User: The target is a heavy-metal-associated domain-containing protein from a Calditrichota bacterium: METVITVKGMKCGGCANTVEESIKKISGVQSVSVNLESGHVTVQSNESIPQTAFEMAVSSAGFTFVKS

The starting nanobody, numbered sequentially, is: QVQLVESGGGLVQTGGSLRLSCAASGRTDSIEAMGWFRQAPGKEREFVSSIDWRSGTPFYANSVKGRFTISRDNAKNTVYLQMNSLKAEDTAVYYCAALVLEDYDSEYQETTLYWGQGTQVTVSS

Here is the predicted structure of the unmutated complex.
Amino acid sequence: METVITVKGMKCGGCANTVEESIKKISGVQSVSVNLESGHVTVQSNESIPQTAFEMAVSSAGFTFVKS
Amino acid sequence: QVQLVESGGGLVQTGGSLRLSCAASGRTDSIEAMGWFRQAPGKEREFVSSIDWRSGTPFYANSVKGRFTISRDNAKNTVYLQMNSLKAEDTAVYYCAALVLEDYDSEYQETTLYWGQGTQVTVSS
Repeated sequence: METVITVKGMKCGGCANTVEESIKKISGVQSVSVNLESGHVTVQSNESIPQTAFEMAVSSAGFTFVKS
Repeated sequence: QVQLVESGGGLVQTGGSLRLSCAASGRTDSIEAMGWFRQAPGKEREFVSSIDWRSGTPFYANSVKGRFTISRDNAKNTVYLQMNSLKAEDTAVYYCAALVLEDYDSEYQETTLYWGQGTQVTVSS
């Protein structure tokens, strides 16, 4: 399954790594890819994950989750 | 604003159980989810569990799945974390968190995560 979320406030690779690590701890996440220029984070998972779990992970890392 | 108050932390032996509670007050009608994070000394704060506020759908970090159960009582605006089969590595300050939808402007909607002050959980062998 693929989920794309939008995150604001990521300025560098360190920020991207922090977001990636936070999301990877969620059960069922297989890979995370961050595009710093767009703020898009692409998540591959093997189970259905509620969007609010991603929102909490992003916000806990200190970045803003933007709802579309 | 939303205020969060945790309770239920303490000292427990390996294999033991604790139940955490977190009551939300203030602007609670915009809560989308509540959950728990933890931070051990010298480590980053990490996700533990969350529950979607409207559907009640729970979700867990890999490290606690099968041992911890999150639940909610919408009438009391309270989230609970039942922690079973506790291990030494579960020792941390546990923070309640609430995900709140902010109607910021017409172009964007953003969410803000509100935090409690934390409750200490210590698991001893």

Expert: All structures and effects described here are computed predictions, not measurements.

User: The nanobody's CDR3 Tyr108 rests on target Val66, and Gln109 pairs backbones with target Lys67. What do Tyr108Thr and Gln109Arg do together?

Expert: They are predicted to be tolerated, and the starting design remains the template. Thr108 has no stable contact and Arg109 only grazes Lys67, so the original contacts seem dispensable here.

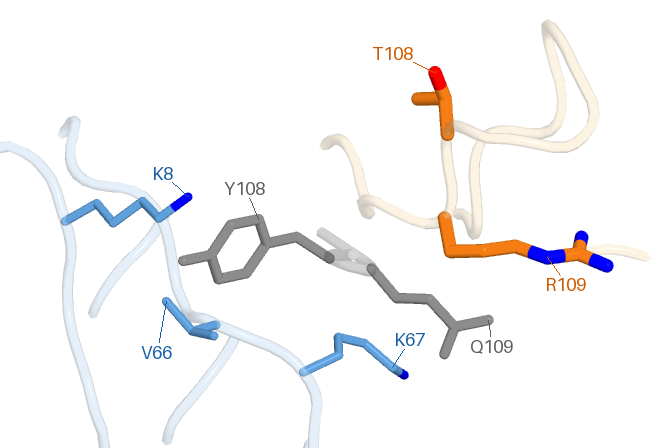
Tyr108Thr and Gln109Arg near target Lys8, Val66 and Lys67, with old side chains gray, new ones orange and target residues blue. Only one of the repeated predictions is pictured each time, with dashes for its possible hydrogen bonds; the text goes by what most predictions agree on, which may be fewer bonds.

User: What about Phe59Tyr? This CDR2 ring lies against target Ile26, Ser27, Ile49, Pro50 and Ala53.

Expert: Predicted affinity is about the same, so Phe59 stays. Tyrosine keeps those contacts and adds hydrogen bonds to target Glu47 and the backbone of Ser27 and Ser48. These may merely replace bonds to water.

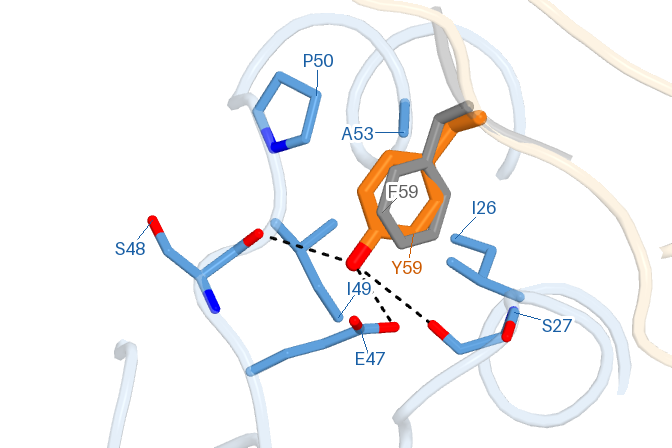
Phe59Tyr among target Ile26, Ser27, Glu47, Ser48 and Pro50.

User: And Thr57Ile with Tyr108Thr? CDR2's Thr57 has no regular partner, while Tyr108 touches target Val66.

Expert: This candidate is level with the template in silico and is not kept. Ile57 reaches target Pro50 and Thr108 still meets Val66, suggesting that the tyrosine ring is optional.

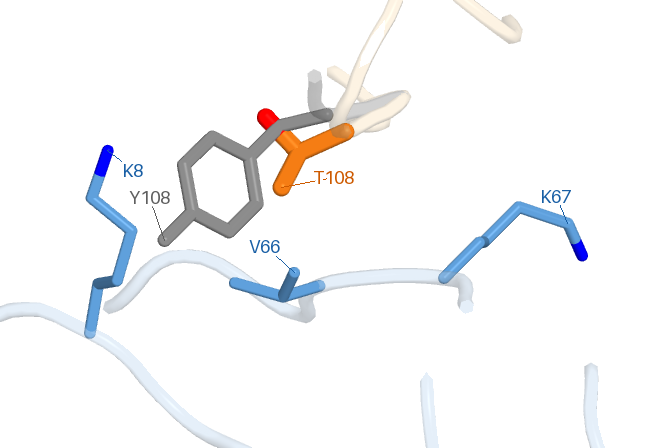
Tyr108Thr beside target Lys8, Val66 and Lys67.

User: Ser50 in CDR2 touches target Met56. How does Ser50Asp fare?

Expert: It is predicted to be advantageous and becomes the template. Aspartate retains the Met56 contact and hydrogen-bonds to target Thr52. Its short carboxylate side chain probably reaches the threonine hydroxyl without crowding the helix.

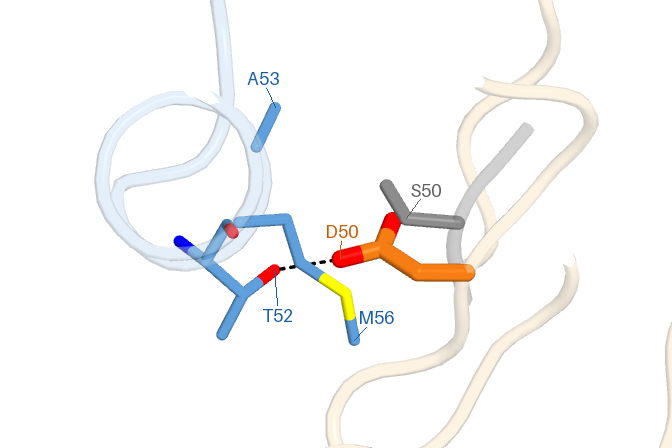
Ser50Asp facing target Thr52, Ala53 and Met56.

User: Suppose Phe59Tyr comes with Leu99Ile. Phe59 covers target Ile26, Ser27, Pro50 and Ala53, and CDR3's Leu99 meets target Thr52, Glu55 and Met56.

Expert: The pair underperforms in silico and is dropped. Tyr59 bonds to the Ser27 backbone, while Ile99 loses Thr52. Since Phe59Tyr alone was neutral earlier, suspicion falls on isoleucine, whose branching near the backbone may fit this helix less well.

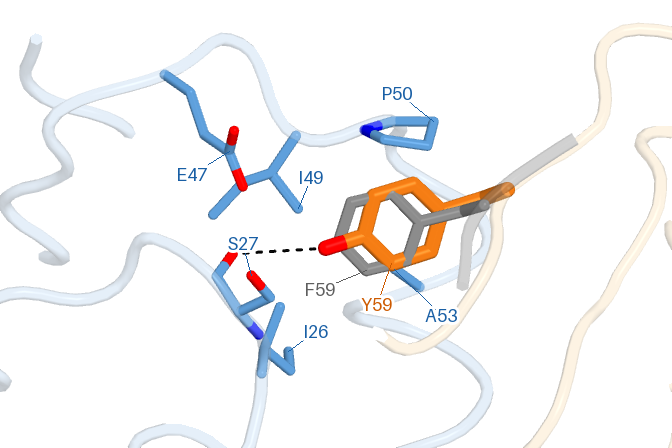
Phe59Tyr near target Ile26, Ser27, Pro50 and Ala53.

User: What happens with Gln109Glu alone, where glutamine has that backbone hydrogen bond to target Lys67?

Expert: Predicted affinity is lower, so Gln109 stays. Glutamate makes only marginal contact with Lys67. The earlier Arg109 candidate also lost the bond without penalty, so contacts alone don't explain this. Extra negative charge may disturb the already acidic CDR3.

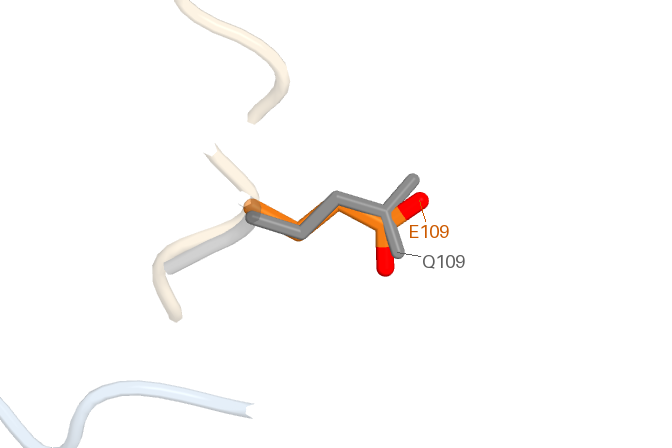
Gln109Glu, with no target residue close enough to be drawn.

User: Thr111 in CDR3 only brushes target Glu55, Ser59, Phe65 and Lys67. What does Thr111Val do?

Expert: It brings a large predicted gain and is carried forward. Val111 forms a backbone hydrogen bond with Phe65 and nestles against Lys67. Valine has threonine's shape with a methyl replacing the hydroxyl, which likely lets the loop settle against the target's strand without burying a polar group.

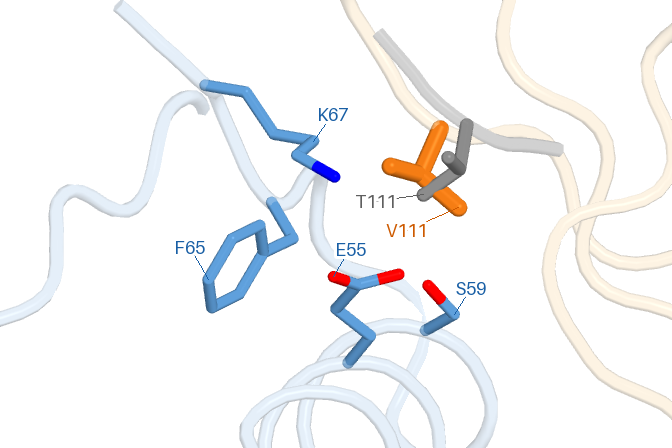
Thr111Val among target Glu55, Ser59, Phe65 and Lys67.

User: How about Arg54Ile with Leu113Ile? CDR2's Arg54 makes no lasting contact, and CDR3's Leu113 sits on target Ser59 and Ser60.

Expert: This candidate outperforms the template in silico and replaces it. Ile54 also has no partner, and Ile113 touches the same serines. The contacts don't account for the gain, and neither change can be credited alone.

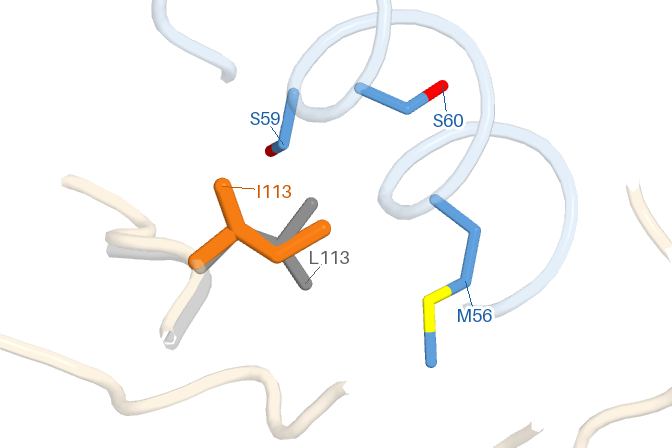
Leu113Ile beside target Met56, Ser59 and Ser60.

User: Now Asp50Tyr with Leu99Phe? Asp50 bonds to target Thr52 and touches Met56, while Leu99 contacts target Glu55 and Met56.

Expert: The predicted loss is large, and both are rejected. The complex has no reliable modelled arrangement, so new contacts can't be assigned. Two aromatic rings may be too bulky around Met56.

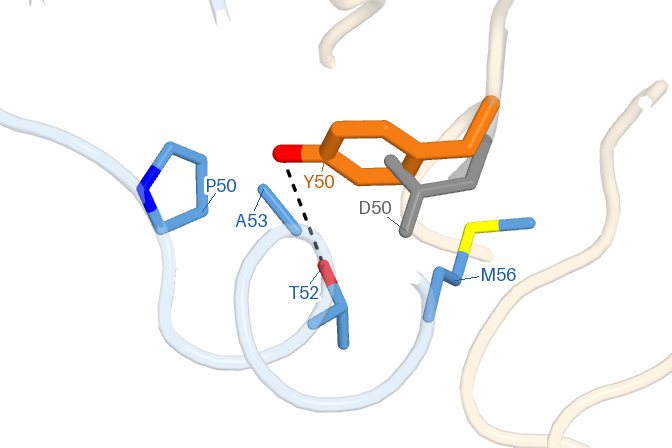
Asp50Tyr near target Pro50, Thr52, Ala53 and Met56.

User: CDR3's Tyr104 just skims target Lys8. Does Tyr104Arg matter?

Expert: It is predicted to be tolerated, leaving the template as it is. Arginine finds no consistent partner, so this position probably lies outside the main interface.

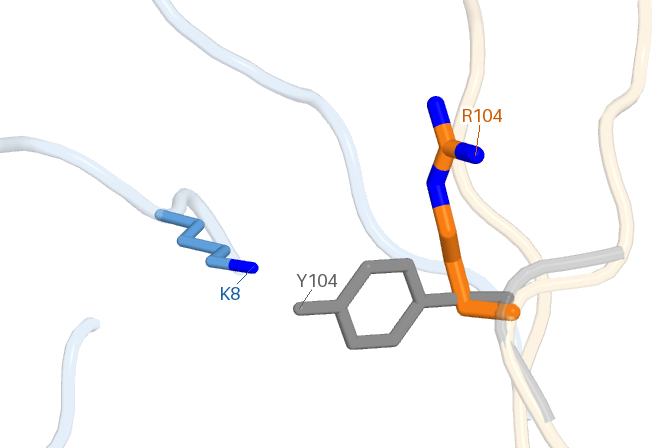
Tyr104Arg near target Lys8.

User: What if Asp50Tyr comes alone, replacing the aspartate that meets target Thr52 and Met56?

Expert: It is predicted to be damaging, and Asp50 stays. Tyrosine still bonds to Thr52 and adds a bond to the backbone of target Ala53, but nanobody Ala33 loses Thr52 and nanobody Phe47 loses Met56. The ring may wedge its neighbors away. The milder loss suggests that Leu99Phe added to the earlier damage.

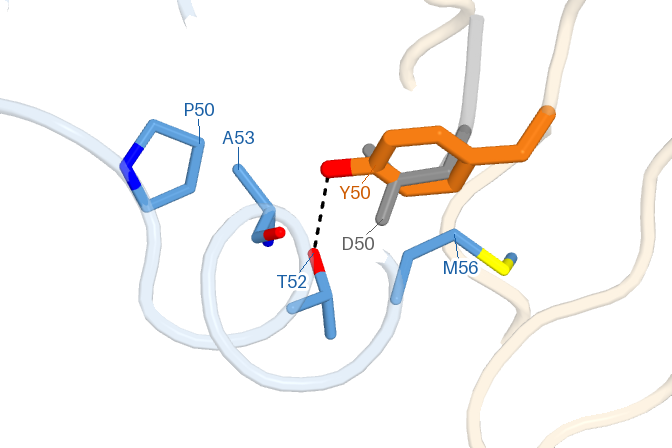
Asp50Tyr with target Pro50, Thr52, Ala53 and Met56.

User: And Asp50Ser with Gln109Glu, at the positions bonded to target Thr52 and Lys67 respectively?

Expert: Predicted affinity is lower, and neither is kept. Ser50 touches target Met56 but gives up Thr52, while Glu109 preserves the backbone bond this time. Both residues were the poorer choice earlier, so both may contribute.

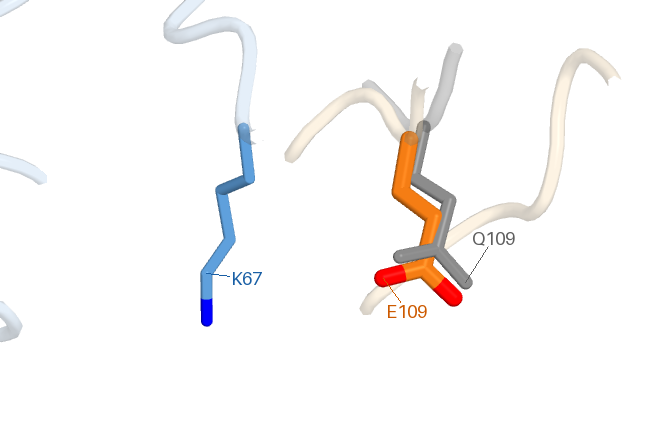
Gln109Glu beside target Lys67.

User: Gly35 in CDR1 makes only glancing contact with target Met56. What about Gly35Asn?

Expert: It underperforms badly in silico and is discarded. No dependable binding geometry emerges. Glycine's lack of a side chain probably leaves room for Met56, which asparagine would fill with a polar group.

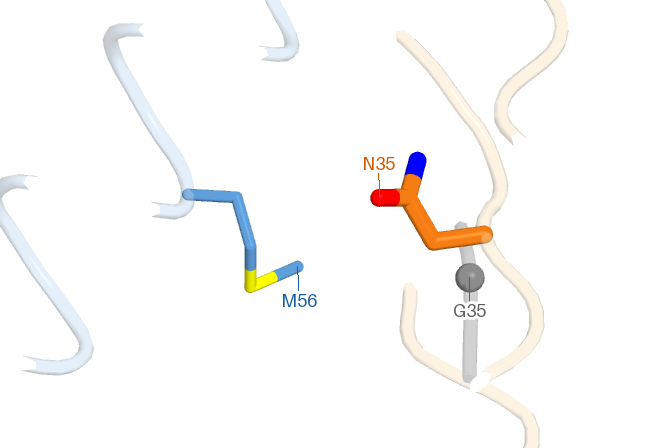
Gly35Asn next to target Met56.

User: CDR3's Leu101 leans on target Lys67. How does Leu101Arg compare?

Expert: That is a predicted loss, so leucine remains. Arg101 holds no steady contact, and nanobody Val111 loses its contact with target Glu55. Repulsion between arginine and Lys67 is a plausible cause.

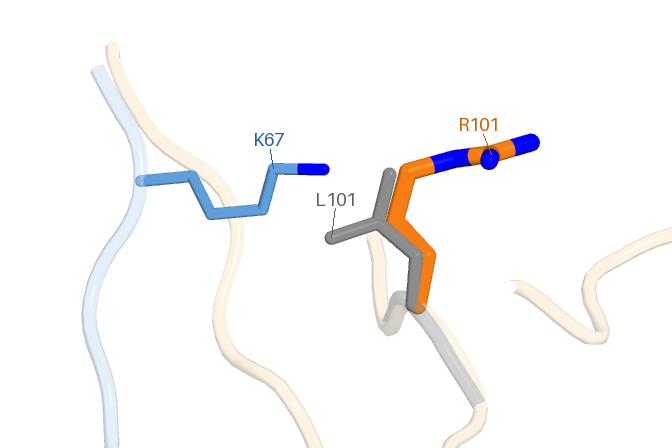
Leu101Arg near target Lys67.

User: What of Asp50Thr with Ala97Lys? Asp50 bonds to target Thr52, and both it and CDR3's Ala97 touch target Met56.

Expert: Predicted affinity is much lower, and the template stands. Thr50 touches target Ala53 and Met56 but lacks the Thr52 bond. Lys97 bonds to target Ser59 and the Met56 backbone, while nanobody Phe37 loses target Ser60. A long, charged side chain may crowd this patch, though the two effects can't be separated.

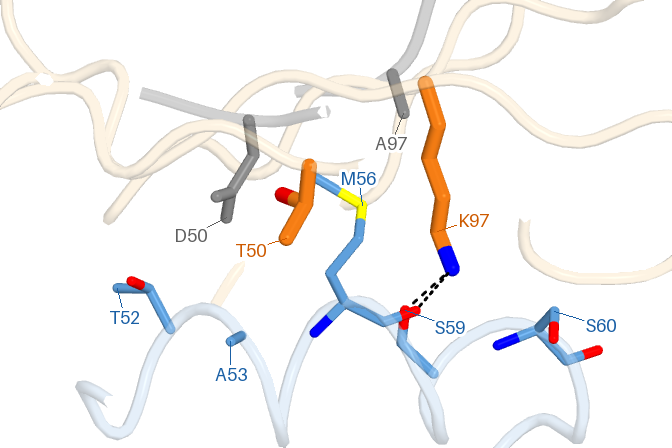
Asp50Thr and Ala97Lys along target Thr52, Ala53, Met56, Ser59 and Ser60.

User: Tyr108 now lies over target Val66 and Ser68. What does Tyr108Phe do?

Expert: There is no clear predicted gain or loss, so Tyr108 stays. Phenylalanine keeps both contacts, implying that the hydroxyl contributes little.

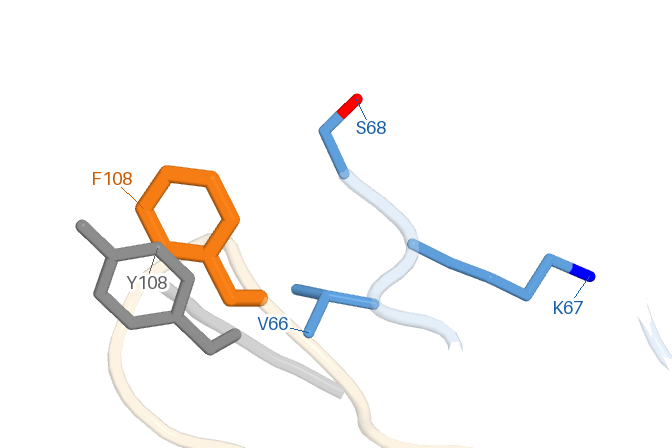
Tyr108Phe beside target Val66, Lys67 and Ser68.

User: And Leu101Thr, at the leucine resting against target Lys67?

Expert: It is predicted to be tolerated but is not adopted. Threonine hardly reaches Lys67, so the earlier arginine penalty more likely reflects charge or length than the missing leucine contact.

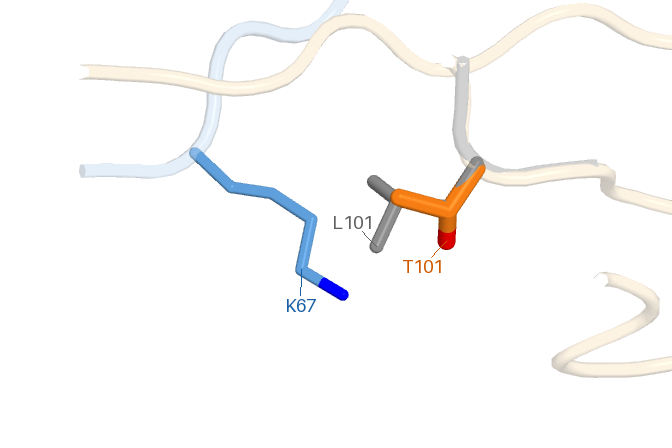
Leu101Thr near target Lys67.

User: Which design comes out best overall?

Expert: The one carrying Ser50Asp, Arg54Ile, Thr111Val and Leu113Ile. It far outperforms the start in silico, with a confidently predicted interface. Its sequence is: QVQLVESGGGLVQTGGSLRLSCAASGRTDSIEAMGWFRQAPGKEREFVSDIDWISGTPFYANSVKGRFTISRDNAKNTVYLQMNSLKAEDTAVYYCAALVLEDYDSEYQEVTIYWGQGTQVTVSS

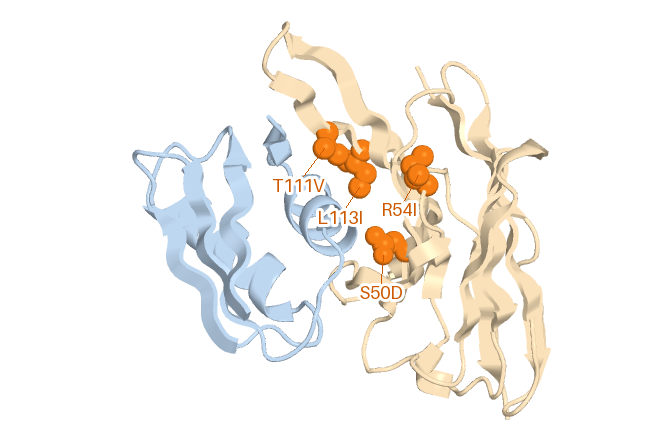
The final complex, with the target pale blue, the nanobody pale orange and side chains that differ from the start as orange spheres.

User: What does this target want from a binder?

Expert: The predictions favor a close fit around the target helix bearing Thr52, Met56 and Ser60. On the nanobody, that means a compact hydrogen-bond acceptor, Asp50, facing Thr52, with small Gly35 and Ala97 leaving room for Met56. Nonpolar Phe37, Phe47, Leu99, Ile113 and Trp115 cover the helix, and an aromatic ring at nanobody position 59 spans target Ile26, Ser27, Pro50 and Ala53.

They also favor CDR3 pairing backbones with the target strand at Phe65 and Lys67, helped most by small, nonpolar Val111. Nanobody positions 104 and 108 appear permissive. Ile54 and Ile113 are supported only as a pair.

The predictions disfavor bulkier residues crowding target Met56, arginine at nanobody position 101 and glutamate at 109. Extra hydrogen bonds appear to be worth little if they displace the surrounding contacts.